# Side-chain changes in a nanobody directed at an Aneurinibacillus Toprim domain-containing protein

Target, possibly a single domain of the protein: MIVNKVIIVEGKTDKKRLEKIIAEPVEIICTHGTLSSKKLEDIYHQAGDADIYIFVDEDSSGRKLRSQLRNEFPNAYHLYTRRSYTEIARTPYEYLAKILWDAHIEINKTVIL

Starting nanobody (VHH): QVQLQESGGGLVQAGGSLRLSCAASGRTLYLRGMGWFRQAPGKEREFVATITWSSGTIYYTDSVKGRFTISRDNAKNTVYLQMNSLKPDDTAVYYCAAIAVGSRRVTDLNMYNYWGQGTQVTVSS

Modelled complex:
Amino acid sequence: MIVNKVIIVEGKTDKKRLEKIIAEPVEIICTHGTLSSKKLEDIYHQAGDADIYIFVDEDSSGRKLRSQLRNEFPNAYHLYTRRSYTEIARTPYEYLAKILWDAHIEINKTVIL
Amino acid sequence: QVQLQESGGGLVQAGGSLRLSCAASGRTLYLRGMGWFRQAPGKEREFVATITWSSGTIYYTDSVKGRFTISRDNAKNTVYLQMNSLKPDDTAVYYCAAIAVGSRRVTDLNMYNYWGQGTQVTVSS
């Protein structure tokens, strides 16, 4: 299946949380905290012609990862949780849905009702 | 980082043909695709054609459809623009440009991250 949107997250917990909210085809790729040359090549091939969204945590390791991803994929879109939540894993589903909605990613509204 | 070098421009009579080439070189080629823009004197730079690496999808501006053909040689990191049935209105500086992965907006010049120096194409009456 060809997807038009790819989201890059840090880990499987983040992926699972976003999968509960997203209501359109999106490929979600986990970095697991490191960007080897192999991982970057995998992201490149998996993304194809899609829009890339970078959605990592707002702690020091997440900011370093985001900076590296920005350098490698300068046309990617960036999604941010609140600094007070810090992590996607600690962000309420309603707020995650708002972030995704504002980025024009279809959401499952029944999950947040 | 990525450097682009155009060649193949020149002077040609209306109805004639030219073939432009653009070779990409540099550190990384996480490119979504490469294409051509042009700028006539006193006008804004405009999209002409792009080809993507992943799907090979080709985009043309309306005024060149059926006359121009874009193609690629991935082994040489090179794109070509075959320009047939040239008209005086095609006179412009033609710029090769490359777009990094991450955006689907391949006809938007603001999404293109790397640019060549340009090559002049002049079509006389």

The site comprised the target's helical residues Tyr44, Ala47 and Glu72, strand residues Asp51 and Ile52, and loop residues Asn4, Gly48 to Ala50 and Phe73 to Tyr77. The nanobody's CDR1 lay against Tyr44 and Asp49, CDR2 against Gly48 and Asp49, and CDR3 along the strand and the Pro74 loop. Numbering is sequential along each chain, not by an antibody scheme.

All structures and binding outcomes were computed, not measured. Each trial changed the best nanobody so far, called the template, and was compared with it.

## 1. A100S/R104T

A100S/R104T left predicted binding essentially unchanged, and the template was kept. In CDR3, Ser100 preserved alanine's contacts with target Pro74 and Asn75. Thr104 gave up arginine's contacts with target Asn4 but retained the backbone hydrogen bond to Asp51 and added another, a possibly even exchange.

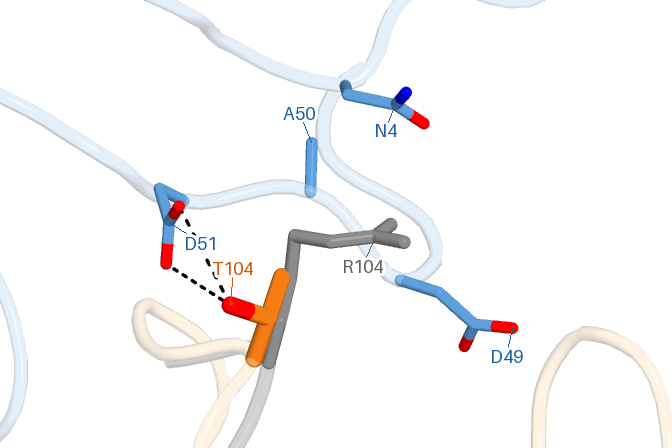
R104T near target Asn4 and Asp51, with the old side chain gray, the new one orange and target residues blue. Here and below, any dashes link polar atoms that lie close in one sampled model; the text follows the consensus of the predictions, so the two can differ.

## 2. L31Y/T57L/V101L

L31Y/T57L/V101L was predicted to bind worse and was dropped. Tyr31 in CDR1 lost leucine's backbone hydrogen bond to target Tyr44, while CDR2 position 57 stayed marginal. Leu101 in CDR3 added target Ile52 to valine's partners, Tyr44 and Phe73, but this extra packing did not yield a net gain.

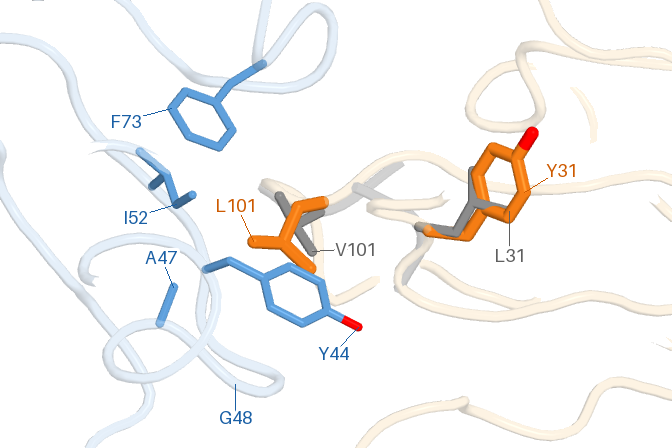
V101L and L31Y near target Tyr44, Ile52 and Phe73.

## 3. Y30R/A100P/M111L

Y30R/A100P/M111L was expected to enhance affinity and became the template. Tyr30 had packed against target Leu40 and Tyr44; Arg30 kept Tyr44 and formed salt bridges with Glu41 and Glu72, a plausible benefit of positive charge beside acidic helices. Pro100 preserved alanine's contacts, and Leu111 in CDR3 added packing against target Asn75.

Elsewhere, binder Thr52 and Ser103 gained hydrogen bonds to target Asp49 and Tyr77, respectively. Binder Arg32 lost its salt bridge to Asp49, and Asn113 its bond to Asn75. No single change could be credited.

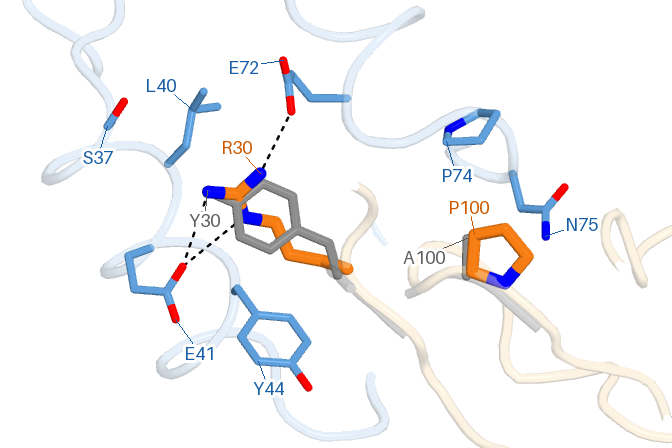
Y30R and A100P near target Glu41, Tyr44, Glu72 and Pro74.

## 4. L31I/S103V/L111S

L31I/S103V/L111S greatly reduced predicted binding and was discarded. No reliable complex emerged. Valine lacks the hydroxyl suited to bonding with target Tyr77, and serine offers less surface than leucine against Asn75. Either could have mattered, as could branching beside the backbone bond from position 31 to target Tyr44.

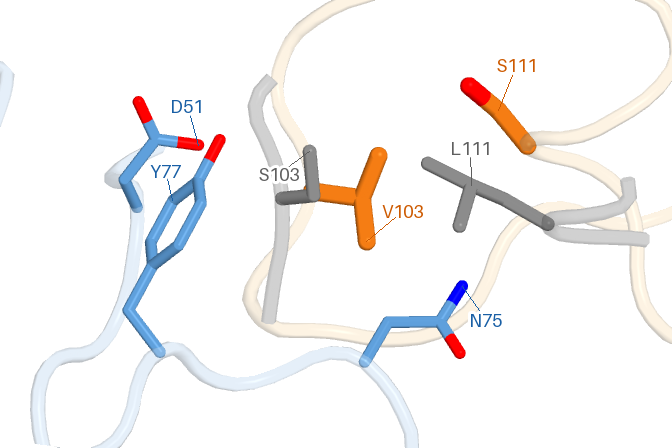
S103V and L111S near target Asn75 and Tyr77.

## 5. R30I/G102A

R30I/G102A was far inferior by the score and was not retained. Its placement was uncertain. Isoleucine cannot form arginine's salt bridges. Gly102 in CDR3 had hydrogen-bonded, backbone to backbone, with target Ile52, where even a methyl group might obstruct close approach.

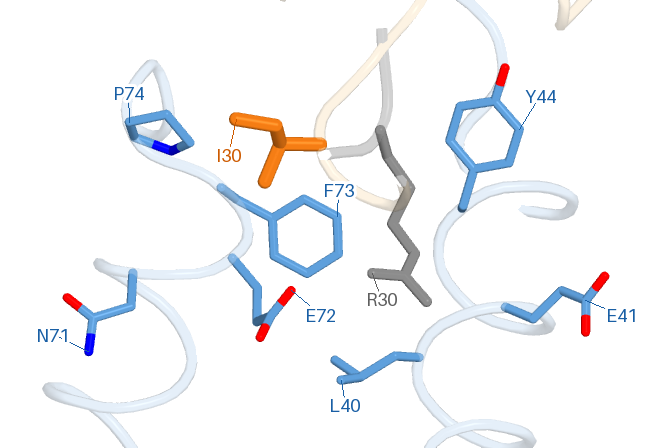
R30I near target Glu41, Tyr44 and Glu72.

## 6. R32N/G102P/S103G

R32N/G102P/S103G was predicted to weaken binding greatly, so the template stood. The model found no dependable pose. Proline lacks an amide hydrogen and restricts the backbone, probably hindering pairing with target Ile52. The other changes removed serine's hydroxyl near target Tyr77 and shortened the CDR1 side chain that had bonded to the Gly48 to Ala50 backbone.

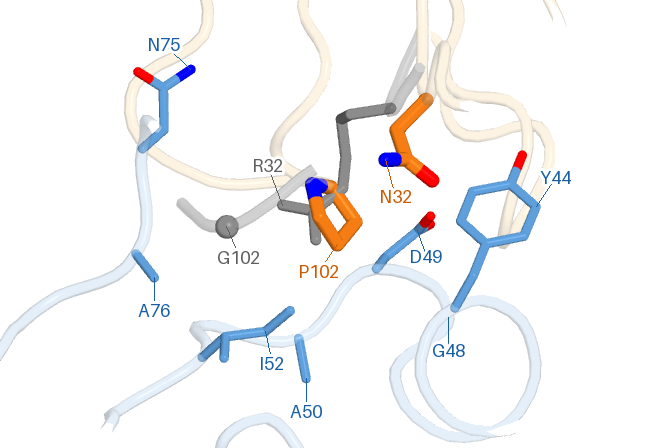
G102P and R32N, laid onto the template's pose, near target Asp49 and Ile52.

## 7. S54N/S103I/L111M

S54N/S103I/L111M was predicted to bind much worse and was dropped. Asn54 in CDR2 packed against target Gly48 as serine had. Ile103 still touched target Tyr77 but lost the hydrogen bond, while Met111 lost packing, and Pro100 its backbone bond, to target Asn75. Together these losses suggested a loosened hold on this loop.

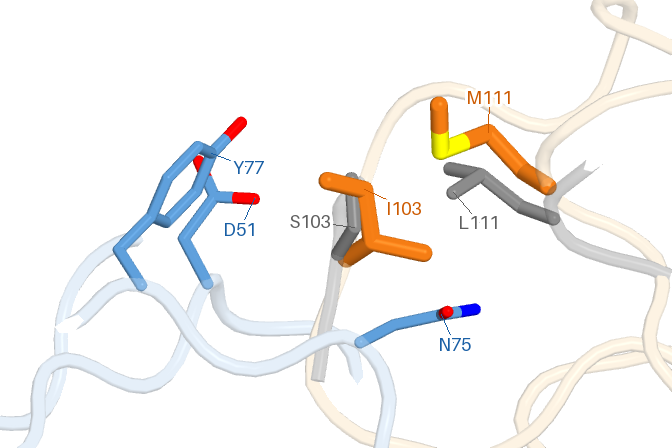
S103I and L111M near target Asn75 and Tyr77.

## 8. G102Y/R104Y

G102Y/R104Y was expected to reduce affinity sharply and was discarded. The complex could not be modelled with confidence. Two aromatic rings may have crowded the stretch where binder Gly102 and Arg104 had bonded through their backbones to target Ile52 and Asp51.

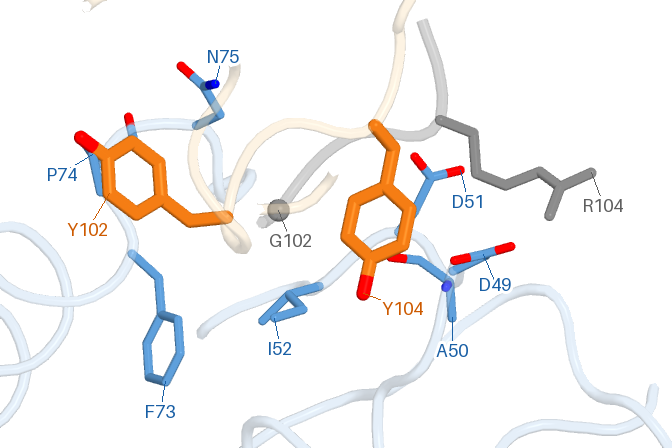
R104Y and G102Y, laid onto the template's pose, near target Asp51 and Ile52.

## 9. S103N/N113L

S103N/N113L improved predicted binding and became the template. Asn103 kept serine's contacts with target Tyr77 and also packed against Asn75 and bonded to its backbone, as suits a longer side chain that both donates and accepts hydrogen bonds. In CDR3, Leu113 turned a glancing contact into nonpolar packing against target Pro74. Either change could have helped, although binder Arg32 lost its bond to target Ala50.

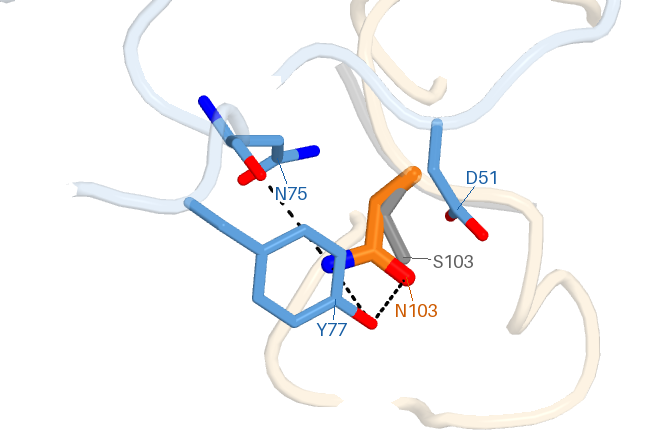
S103N near target Asn75 and Tyr77.

## 10. S54K/I99R

S54K/I99R greatly reduced predicted binding and was not kept. No trustworthy pose resulted. Long, charged side chains replaced a small residue against target Gly48 and a CDR3 residue that only grazed Asn75. Crowding or altered loop shape was possible, but the contacts did not establish a cause.

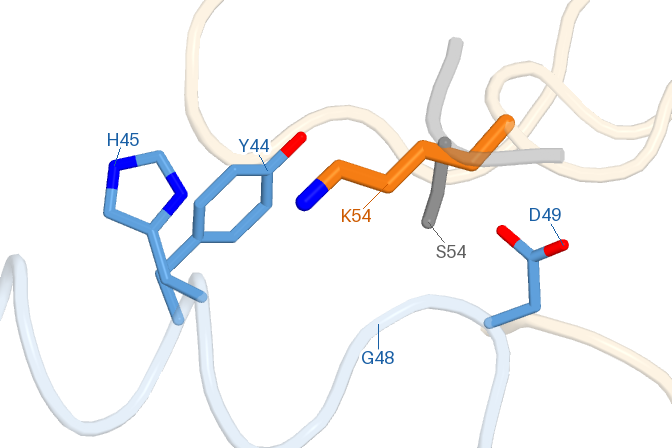
S54K near target Gly48 and Asp49.

## 11. R30Q/L31V

R30Q/L31V left predicted binding about level, and the template remained. Gln30 kept packing against target Tyr44 but lost both salt bridges and contact with Phe73. Val31 had no stable contact, and Pro100 lost its bond to target Asn75. Binder Arg27, however, took up the salt bridge to target Glu72 and Leu29 packed against Glu41, which may have compensated.

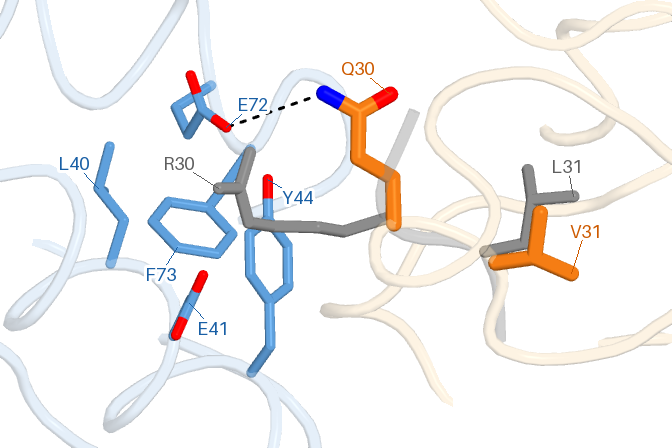
R30Q and L31V near target Glu41, Tyr44 and Glu72.

## 12. L31G/T52H

L31G/T52H was far inferior by the score and was dropped. Its binding mode was unresolved. Glycine may have loosened the CDR1 backbone that bonded to target Tyr44, and histidine may have been too bulky where CDR2's Thr52 had packed against and bonded to target Asp49.

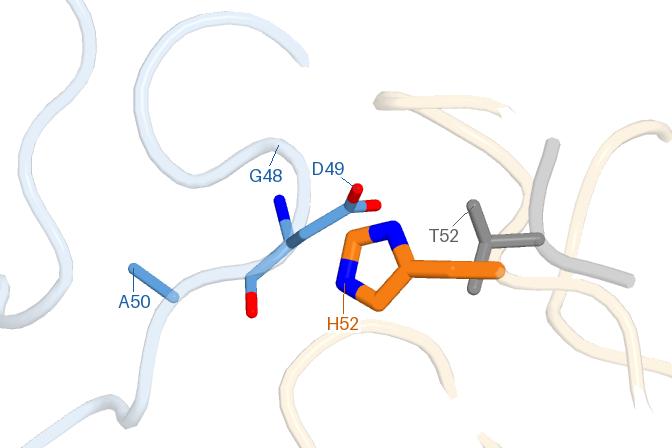
T52H, laid onto the template's pose, near target Asp49.

## 13. R32G/I58T

R32G/I58T was predicted to strengthen binding and became the template. Gly32 gave up arginine's packing and hydrogen bond with target Asp49, and CDR2 position 58 had no lasting contact before or after. Binder Ser55 gained a backbone bond to Asp49, while Pro100 lost its bond to target Asn75. Removing arginine may have let CDR2 settle closer, but the contacts explained the gain only weakly.

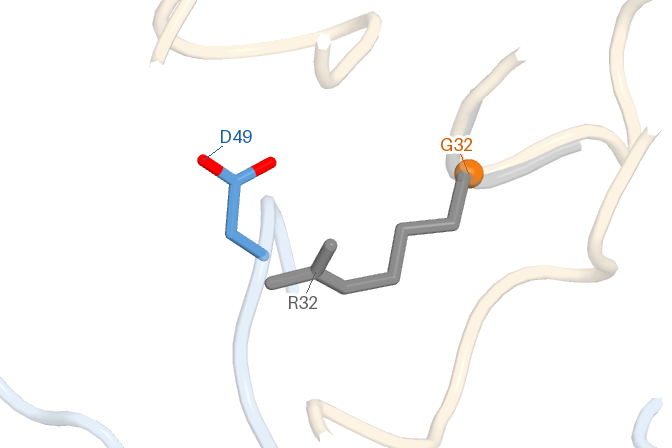
R32G near target Asp49.

## 14. S55G/G102D

S55G/G102D was predicted to bind far worse and was discarded. No convincing complex formed in the model. Gly55 lacked the hydroxyl that had bonded to target Asp49. Asp102 put bulk at the backbone pairing with target Ile52, and negative charge near Asp49 and Asp51.

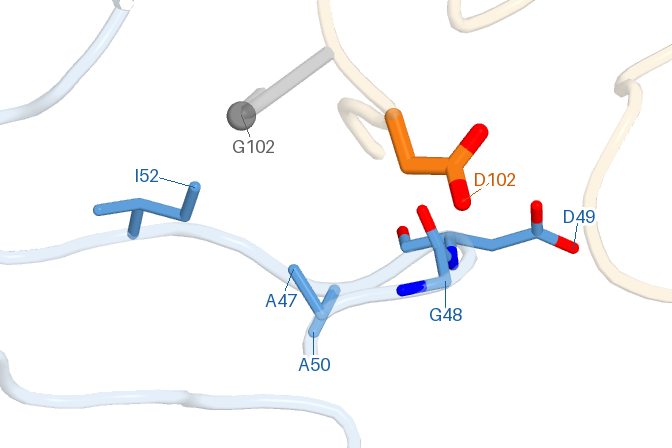
G102D, laid onto the template's pose, near target Asp49 and Ile52.

## 15. G102A/N103R

G102A/N103R was expected to reduce affinity greatly, so the template was kept. The pose was unreliable. Alanine again added a methyl group near target Ile52, and arginine was probably too long to reproduce asparagine's bonds to Asn75 and Tyr77.

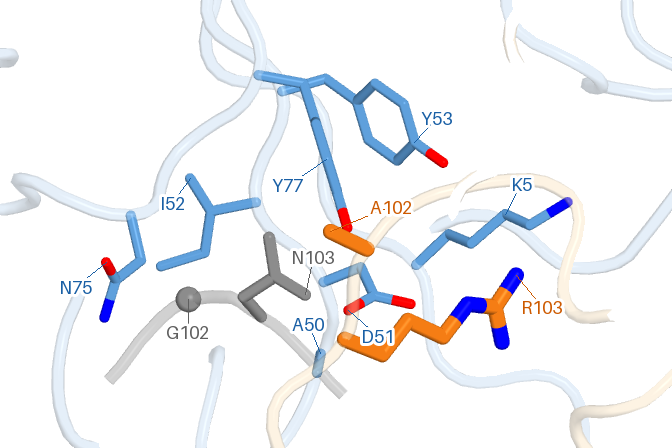
N103R and G102A near target Ile52, Asn75 and Tyr77.

## 16. G102A/L111Y

G102A/L111Y was predicted to weaken binding severely and was dropped. The nanobody could not be placed with confidence. Tyrosine may have overfilled leucine's space against target Asn75, but the recurrence of this outcome with Ala102 pointed toward disturbed pairing with target Ile52.

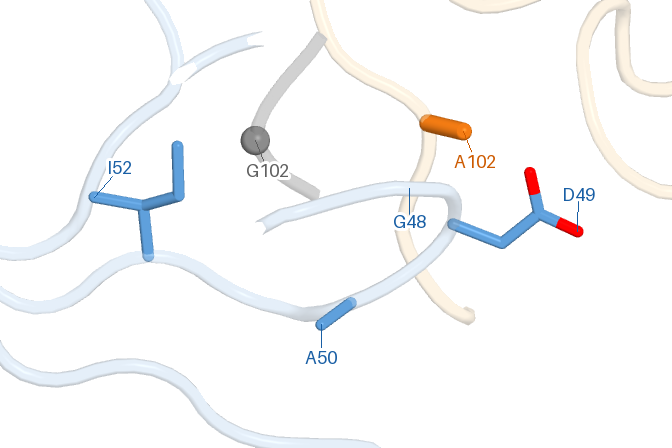
G102A, laid onto the template's pose, near target Ala50 and Ile52.

## 17. R30G/P100K/N103D

R30G/P100K/N103D greatly reduced predicted binding and was not retained. No well-defined complex resulted. Gly30 removed the side chain that had engaged target Tyr44 and Glu72, Lys100 replaced a rigid ring against Pro74 and Asn75, and Asp103 lacked asparagine's hydrogen-bond donor. Their contributions could not be separated.

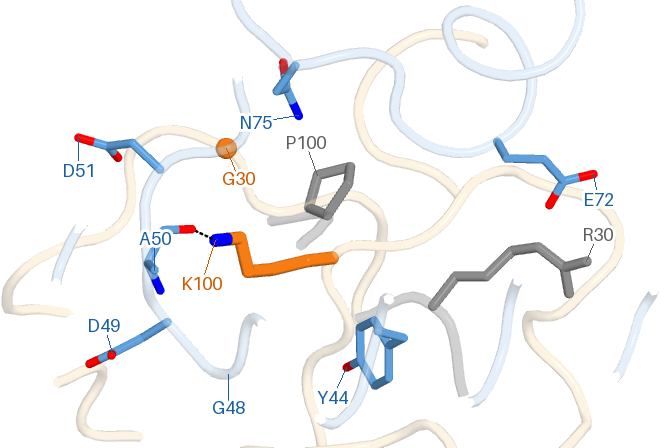
P100K and R30G near target Tyr44, Glu72 and Asn75.

## The best design and what the target favors

The best design came from trial 13 and carried Y30R/R32G/I58T/A100P/S103N/M111L/N113L. It was predicted to bind far better than the starting nanobody, with a confidently modelled interface.

Final nanobody: QVQLQESGGGLVQAGGSLRLSCAASGRTLRLGGMGWFRQAPGKEREFVATITWSSGTTYYTDSVKGRFTISRDNAKNTVYLQMNSLKPDDTAVYYCAAIPVGNRRVTDLNLYLYWGQGTQVTVSS

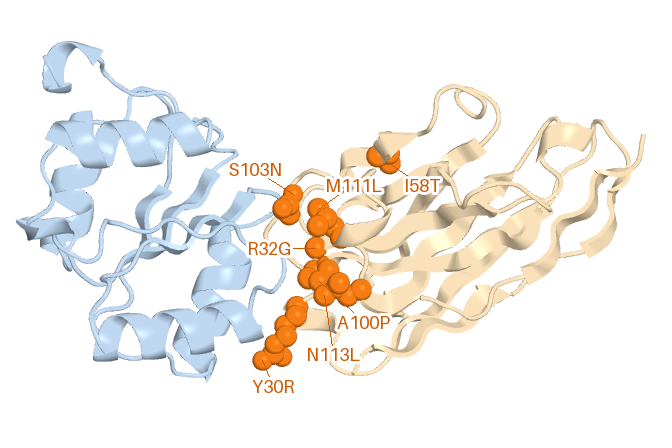
The final complex, with the target pale blue, the nanobody pale orange and side chains that differ from the start as orange spheres.

The predictions favored a CDR3 whose backbone paired with the target strand, through Gly102 to Ile52 and Arg104 to Asp51, with threonine apparently tolerated at 104. Every variant replacing Gly102 fared far worse, although none changed it alone. Nonpolar side chains suited the neighboring target surface: Val101 against Tyr44 and Phe73, and Pro100, Leu111 and Leu113 against Pro74 and Asn75. Position 103 favored a compact, neutral hydrogen-bonding residue, with asparagine reaching both Asn75 and Tyr77, while binder Arg105 also bonded to Tyr77.

In CDR1, the predictions favored an arginine within reach of target Glu72, at position 30 or possibly 27, together with packing against Tyr44. Arginine at 32 was dispensable. In CDR2, the small polar residues Thr52, Ser54 and Ser55 suited target Gly48 and Asp49. The changes to avoid, judged from combined edits, were any side chain at 102, nonpolar or charged residues at 103, and large residues at 52 or 54.